The binder covers a strand-rich face of an HPr family phosphocarrier protein from Thermoprotei, together with adjoining loops and the edge of a helix. This surface is a patch of hydrophobic side chains bordered by charged ones. All structures and binding outcomes described here are computed predictions, and none comes from an assay.

Target sequence: MTVEASFKILNRLGLHARPAALFVKTCRKFKSKIVIFKGDRMADAKNILQVLALDVNQGDEIKVVIEGEDEKEAYMEIENLIKKVLPEVDRG

Starting nanobody (VHH): QVQLVESGGGLVQAGGSLRLSCTASGRTSDLLVTAWFRQAPGKEREFLATVFIATGRTYYMDSVKGRFTISRDKGKNTVYLQMDSLKPEDTAVYYCTALSENDDDGGYWGQGTQVTVSS

Residues are numbered sequentially along each chain, not by an antibody scheme. At the start, the binder's CDR2 lies over target V35, V65 and E67, its framework meets target F37 and D40, and CDR3 extends across target M42 toward Q50. Each variant is built on and compared with the working design, the best one up to that point.

## Variant 1: F52→W and T58→L

Together, these CDR2 substitutions are predicted to diminish binding. Binder F52 rests against target T2, K33, V35, V65 and E67, while T58 only grazes T2. The variant has no reliably modelled pose, and the effects of the two substitutions cannot be separated here.

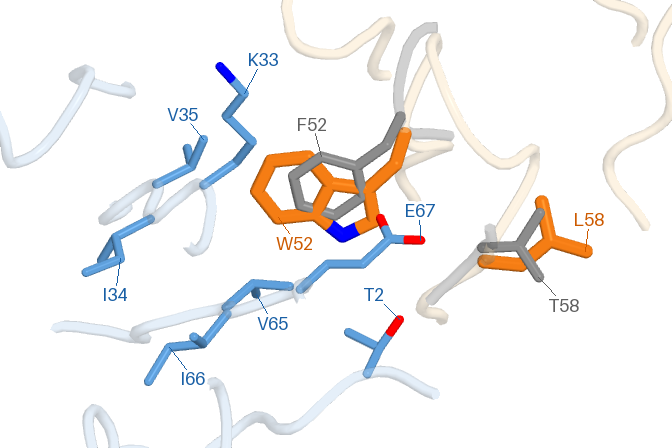
F52→W and T58→L near target T2, V35 and V65, with old side chains gray, new ones orange and target residues blue. Dashes in these pictures mark polar contacts in a single prediction; the text follows the consensus of the predictions, so the two can differ.

## Variant 2: Y59→R

With Y59→R in CDR2, the design ranks lower. The tyrosine hydrogen-bonds to target E4 and K63 and lies against V65. Arginine yields no dependable pose; it may miss the ring's packing or be repelled by K63.

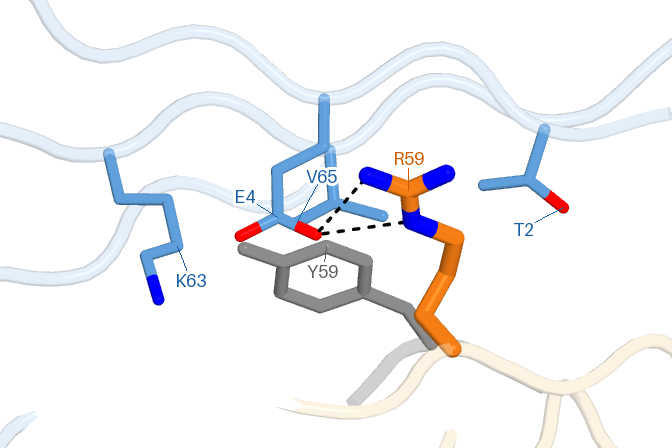
Y59→R beside target E4, K63 and V65.

## Variant 3: R57→G

R57→G in CDR2 is predicted to boost binding greatly. The arginine forms salt bridges with target E67 and E71 and a hydrogen bond to the M1 backbone, whereas glycine merely brushes T2 and E67. Binder Y59 loses its hydrogen bond to E4, but the T58 backbone gains one to target T2. Removing the long side chain probably lets CDR2 settle closer, outweighing the lost salt bridges. G57 enters the working design.

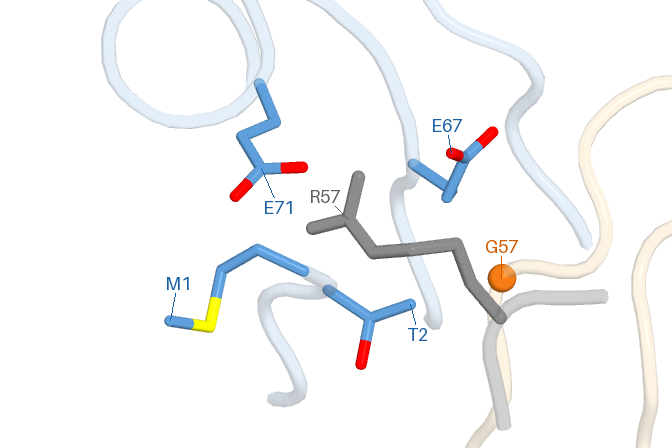
R57→G near target M1, T2, E67 and E71.

## Variant 4: L99→T

Predicted affinity decreases sharply with L99→T in CDR3. Leucine sits against target M42, A43 and D44, and the variant cannot be placed with confidence. The shorter, more polar threonine probably leaves this patch poorly covered.

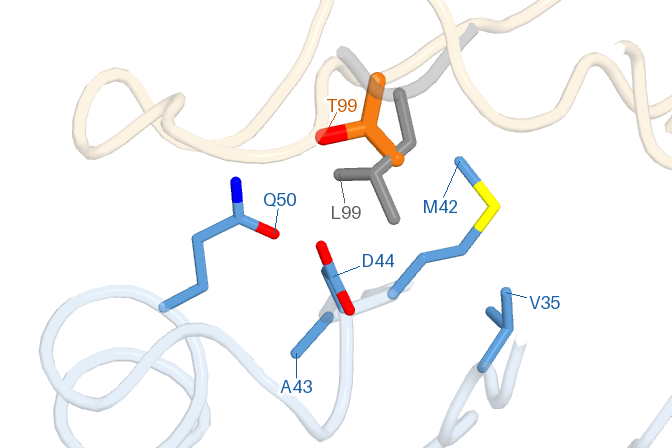
L99→T laid onto the earlier design's pose, near target M42, A43 and D44.

## Variant 5: G57→Y

For G57→Y, the predicted effect is strongly negative. Glycine makes only faint contact with target T2 and E67, and tyrosine leaves the pose uncertain. As with arginine, a bulky side chain may keep CDR2 from approaching the target.

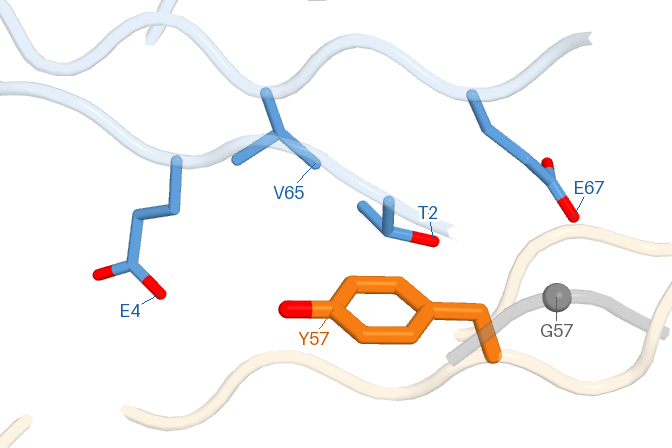
G57→Y near target T2, E4, V65 and E67.

## Variant 6: G57→R and D104→N

This pair ranks far lower. Binder R57 regains its contacts with target M1 and E67, though not its salt bridges. In CDR3, N104 keeps the aspartate's contact with target L49 and adds a hydrogen bond to N47. Variant 3 makes the arginine the likely cause, while the effect of N104 alone remains unknown.

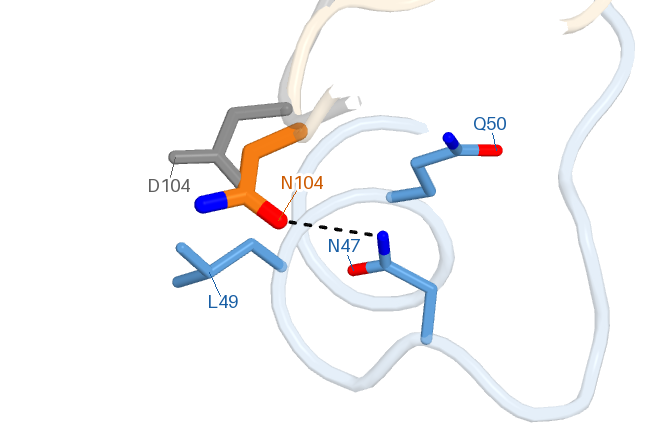
D104→N beside target N47, L49 and Q50.

## Variant 7: F52→W

With F52→W alone, the modelled interface deteriorates severely. Phenylalanine fits among target K33, V35, V65 and E67, but tryptophan gives no trustworthy pose. Its double ring is probably too large here, which may also account for variant 1.

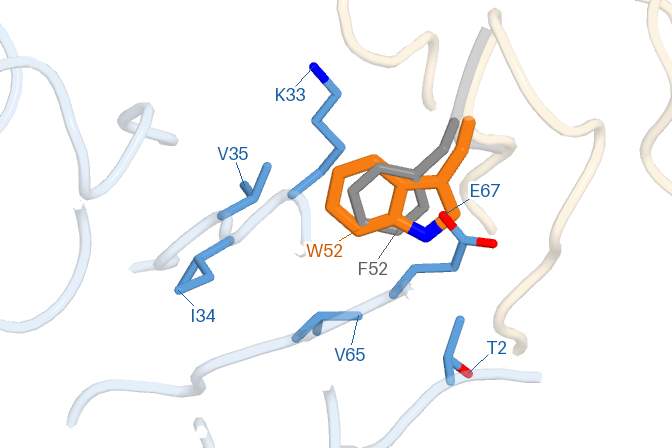
F52→W among target K33, V35, V65 and E67.

## Variant 8: Y59→W

Y59→W is predicted to diminish binding. Tryptophan still touches target E4 and K63 but loses the tyrosine's contact with V65. Together with the arginine result, this suggests that tyrosine's single ring best matches this mixed polar and hydrophobic site.

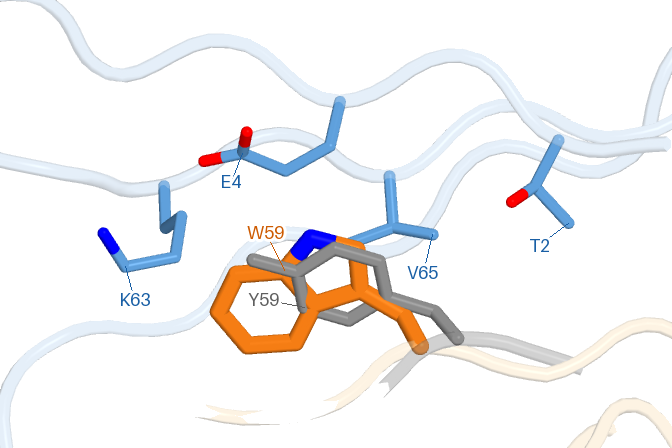
Y59→W beside target E4, K63 and V65.

## Variant 9: G107→P

Predicted affinity increases with G107→P in CDR3. Glycine has no persistent contact, whereas proline leans on target M42. Binder T97 also reaches M42, F52 reaches T2, and E101 lies against K33 and away from the like-charged D44. Binder R45 loses its packing against target D40, and S100 its backbone hydrogen bond to Q50. Proline plausibly stiffens the loop while adding hydrophobic contact, and it is carried forward.

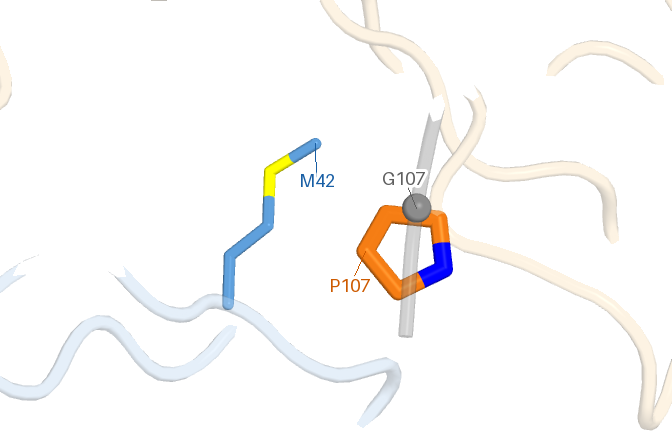
G107→P next to target M42.

## Variant 10: E101→K

The CDR3 charge reversal E101→K ranks far lower. Glutamate forms a salt bridge with target K33, while lysine hardly reaches K33 or D44. Contacts also disappear between binder F37 and target F37, and between binder M61 and target K63. Replacing attraction with repulsion may shift the whole binder.

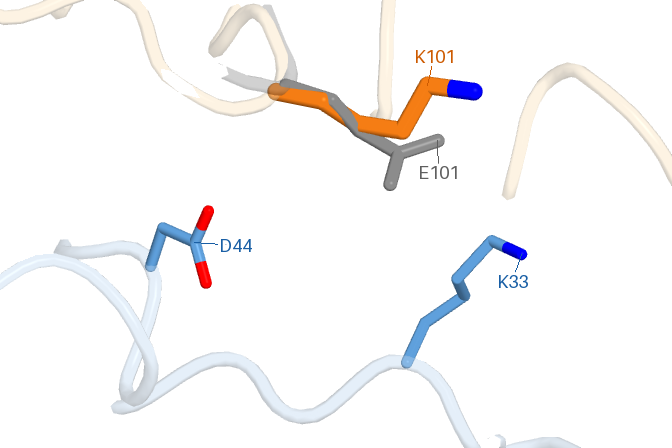
E101→K near target K33 and D44.

## Variant 11: F52→L

F52→L has a large negative predicted effect. The ring spans target T2, K33, V35, V65 and E67, and with leucine no convincing pose emerges. Hydrophobicity alone appears insufficient, since both a smaller and a larger side chain fare poorly.

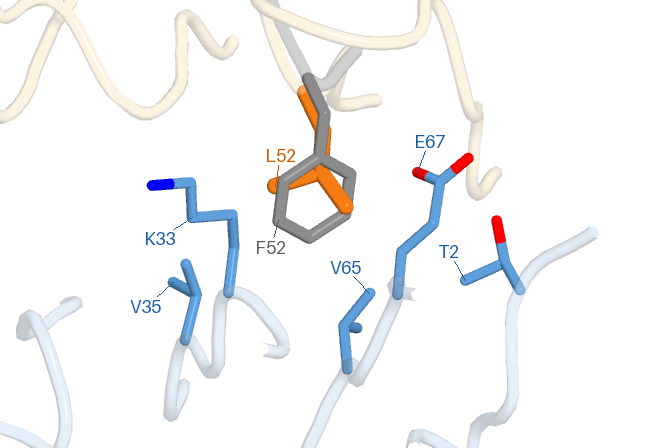
F52→L among target T2, K33, V35, V65 and E67.

## Variant 12: T34→V and T55→S

With T34→V in CDR1 and T55→S in CDR2, the modelled interface improves. Binder position 34 has no lasting target contact before or after. S55 keeps the threonine's hydrogen bond to target E67 but no longer presses against it. These contacts do not explain the gain, and neither substitution can be credited alone. Both join the working design.

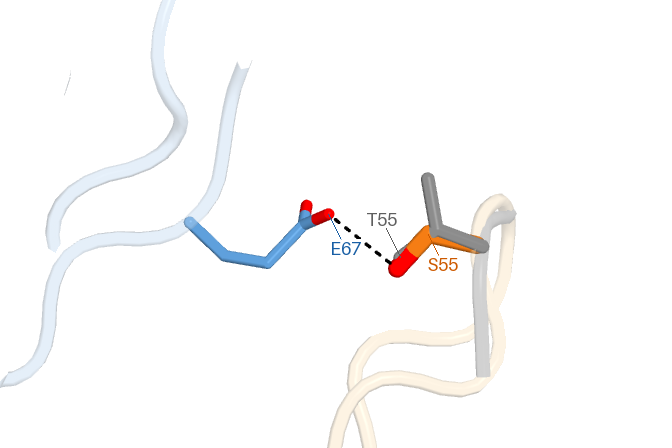
T55→S beside target E67.

## Variant 13: D105→S

D105→S in CDR3 leaves predicted affinity essentially unchanged. Aspartate makes no consistent contact and serine only skims target Q50, as expected of a peripheral position. The working design keeps D105.

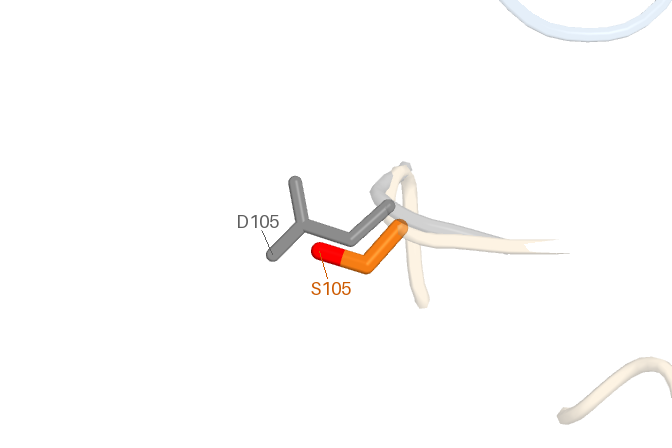
D105→S, with no target residue close enough to be drawn.

## Variant 14: A54→S

The predicted effect of A54→S in CDR2 is neutral. Alanine has no regular partner on the target, and the added hydroxyl brings only marginal contact with K33. A54 stays.

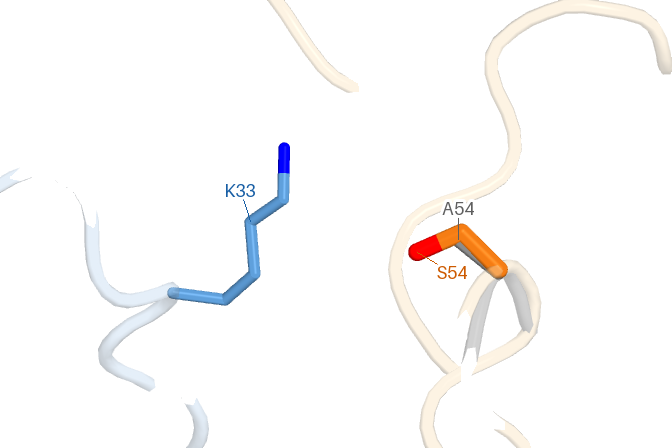
A54→S near target K33.

## Variant 15: F52→Y

The F52→Y variant ranks lower. Tyrosine retains the phenylalanine's contacts and adds hydrogen bonds to the backbone of target K33, V35 and V65. The preserved ring may explain why it fares less poorly than leucine or tryptophan, but the new bonds may not repay the cost of burying a hydroxyl.

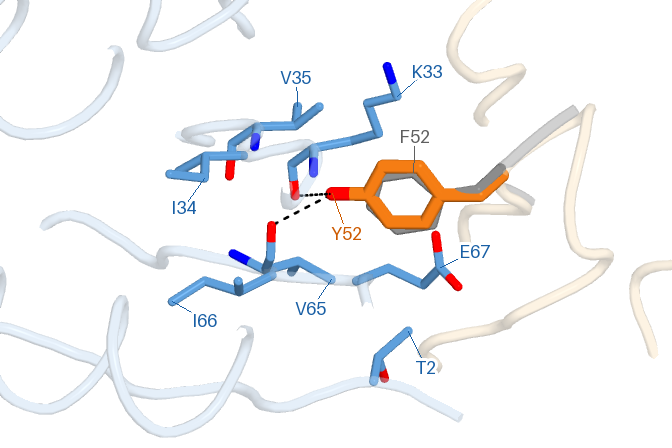
F52→Y among target K33, V35, V65 and E67.

## Variant 16: P107→Y

P107→Y is predicted to diminish binding substantially. Tyrosine still touches target M42 and adds a hydrogen bond to R41, while binder W109 meets D40 and S100 bonds to Q50 again. However, binder T97 leaves M42, and E101 loses its packing against K33 and returns toward D44. This partial reversal of variant 9 suggests that proline matters for the shape of the loop.

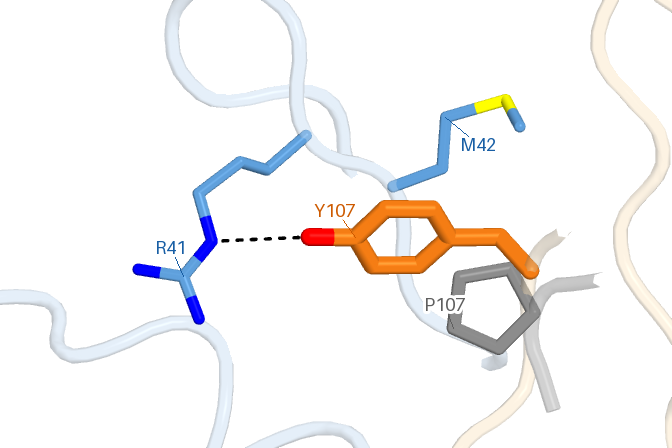
P107→Y beside target R41 and M42.

## Variant 17: L99→F

The modelled interface deteriorates markedly with L99→F. Leucine now contacts target V35 as well as M42, A43 and D44, whereas phenylalanine produces no credible pose. A rigid ring may not fit the space that the branched chain fills.

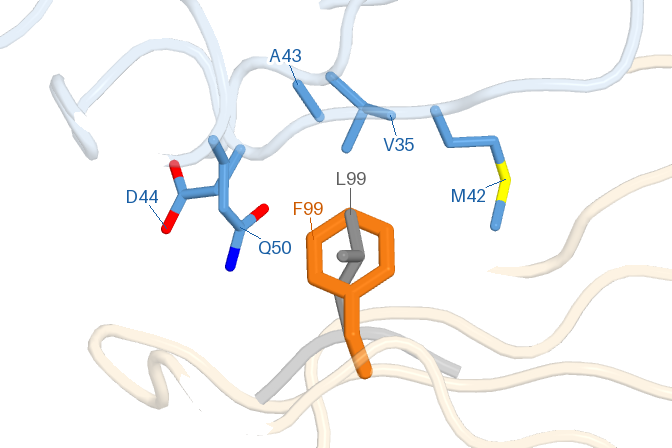
L99→F near target V35, M42, A43 and D44.

## Variant 18: L99→W

Predicted affinity decreases steeply with L99→W. In place of leucine's fit against target V35, M42, A43 and D44, the pose is again unresolved. With threonine and both aromatics disfavored, the site appears to select for leucine's size and shape.

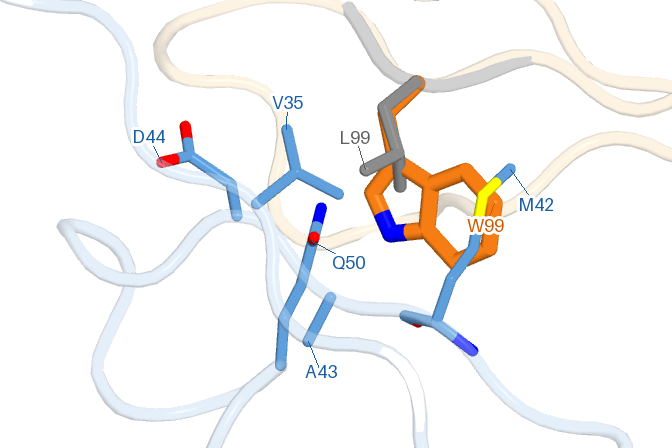
L99→W laid onto the earlier design's pose, near target V35, M42, A43 and D44.

## Final design

The best design is variant 12, which carries T34→V, T55→S, R57→G and G107→P. It ranks far higher than the start, and its interface is predicted with confidence.

Final sequence: QVQLVESGGGLVQAGGSLRLSCTASGRTSDLLVVAWFRQAPGKEREFLATVFIASGGTYYMDSVKGRFTISRDKGKNTVYLQMDSLKPEDTAVYYCTALSENDDDGPYWGQGTQVTVSS

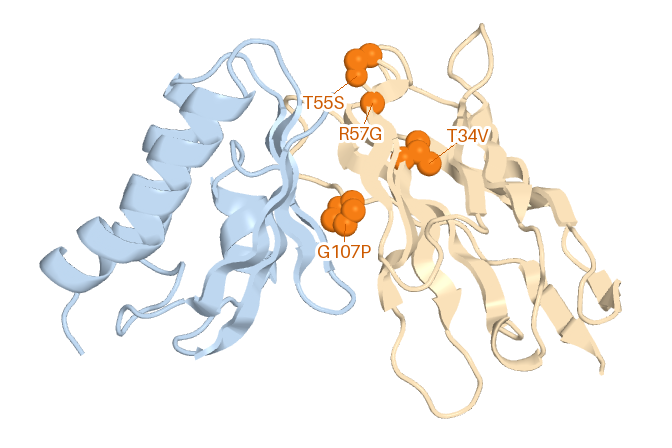
The final complex, with the target pale blue, the binder pale orange and side chains that differ from the start as orange spheres.

## What the target wants from a binder

The predictions favor closely fitted hydrophobic side chains at the center: phenylalanine at binder position 52 over target V35 and V65, and leucine at 99 against V35, M42 and A43. Around them, they favor tyrosine at 59 along target K63 and V65, glutamate at 101 opposite K33, glycine at 57 where CDR2 nears T2, and proline at 107 beside M42.

Other contacts are present in the model but not tested in isolation. Binder F37, F47 and T50 surround target F37, L32 and V33 cover V35, S55 bonds to E67, and D103 and D104 reach Q50 and N47. Binder positions 54 and 105 tolerate serine.

The predictions disfavor larger or smaller replacements at 52 and 99, arginine or tryptophan at 59, bulk at 57, tyrosine at 107 and a positive charge at 101. Extra hydrogen bonds or salt bridges do not appear to compensate for a poorer fit on this surface.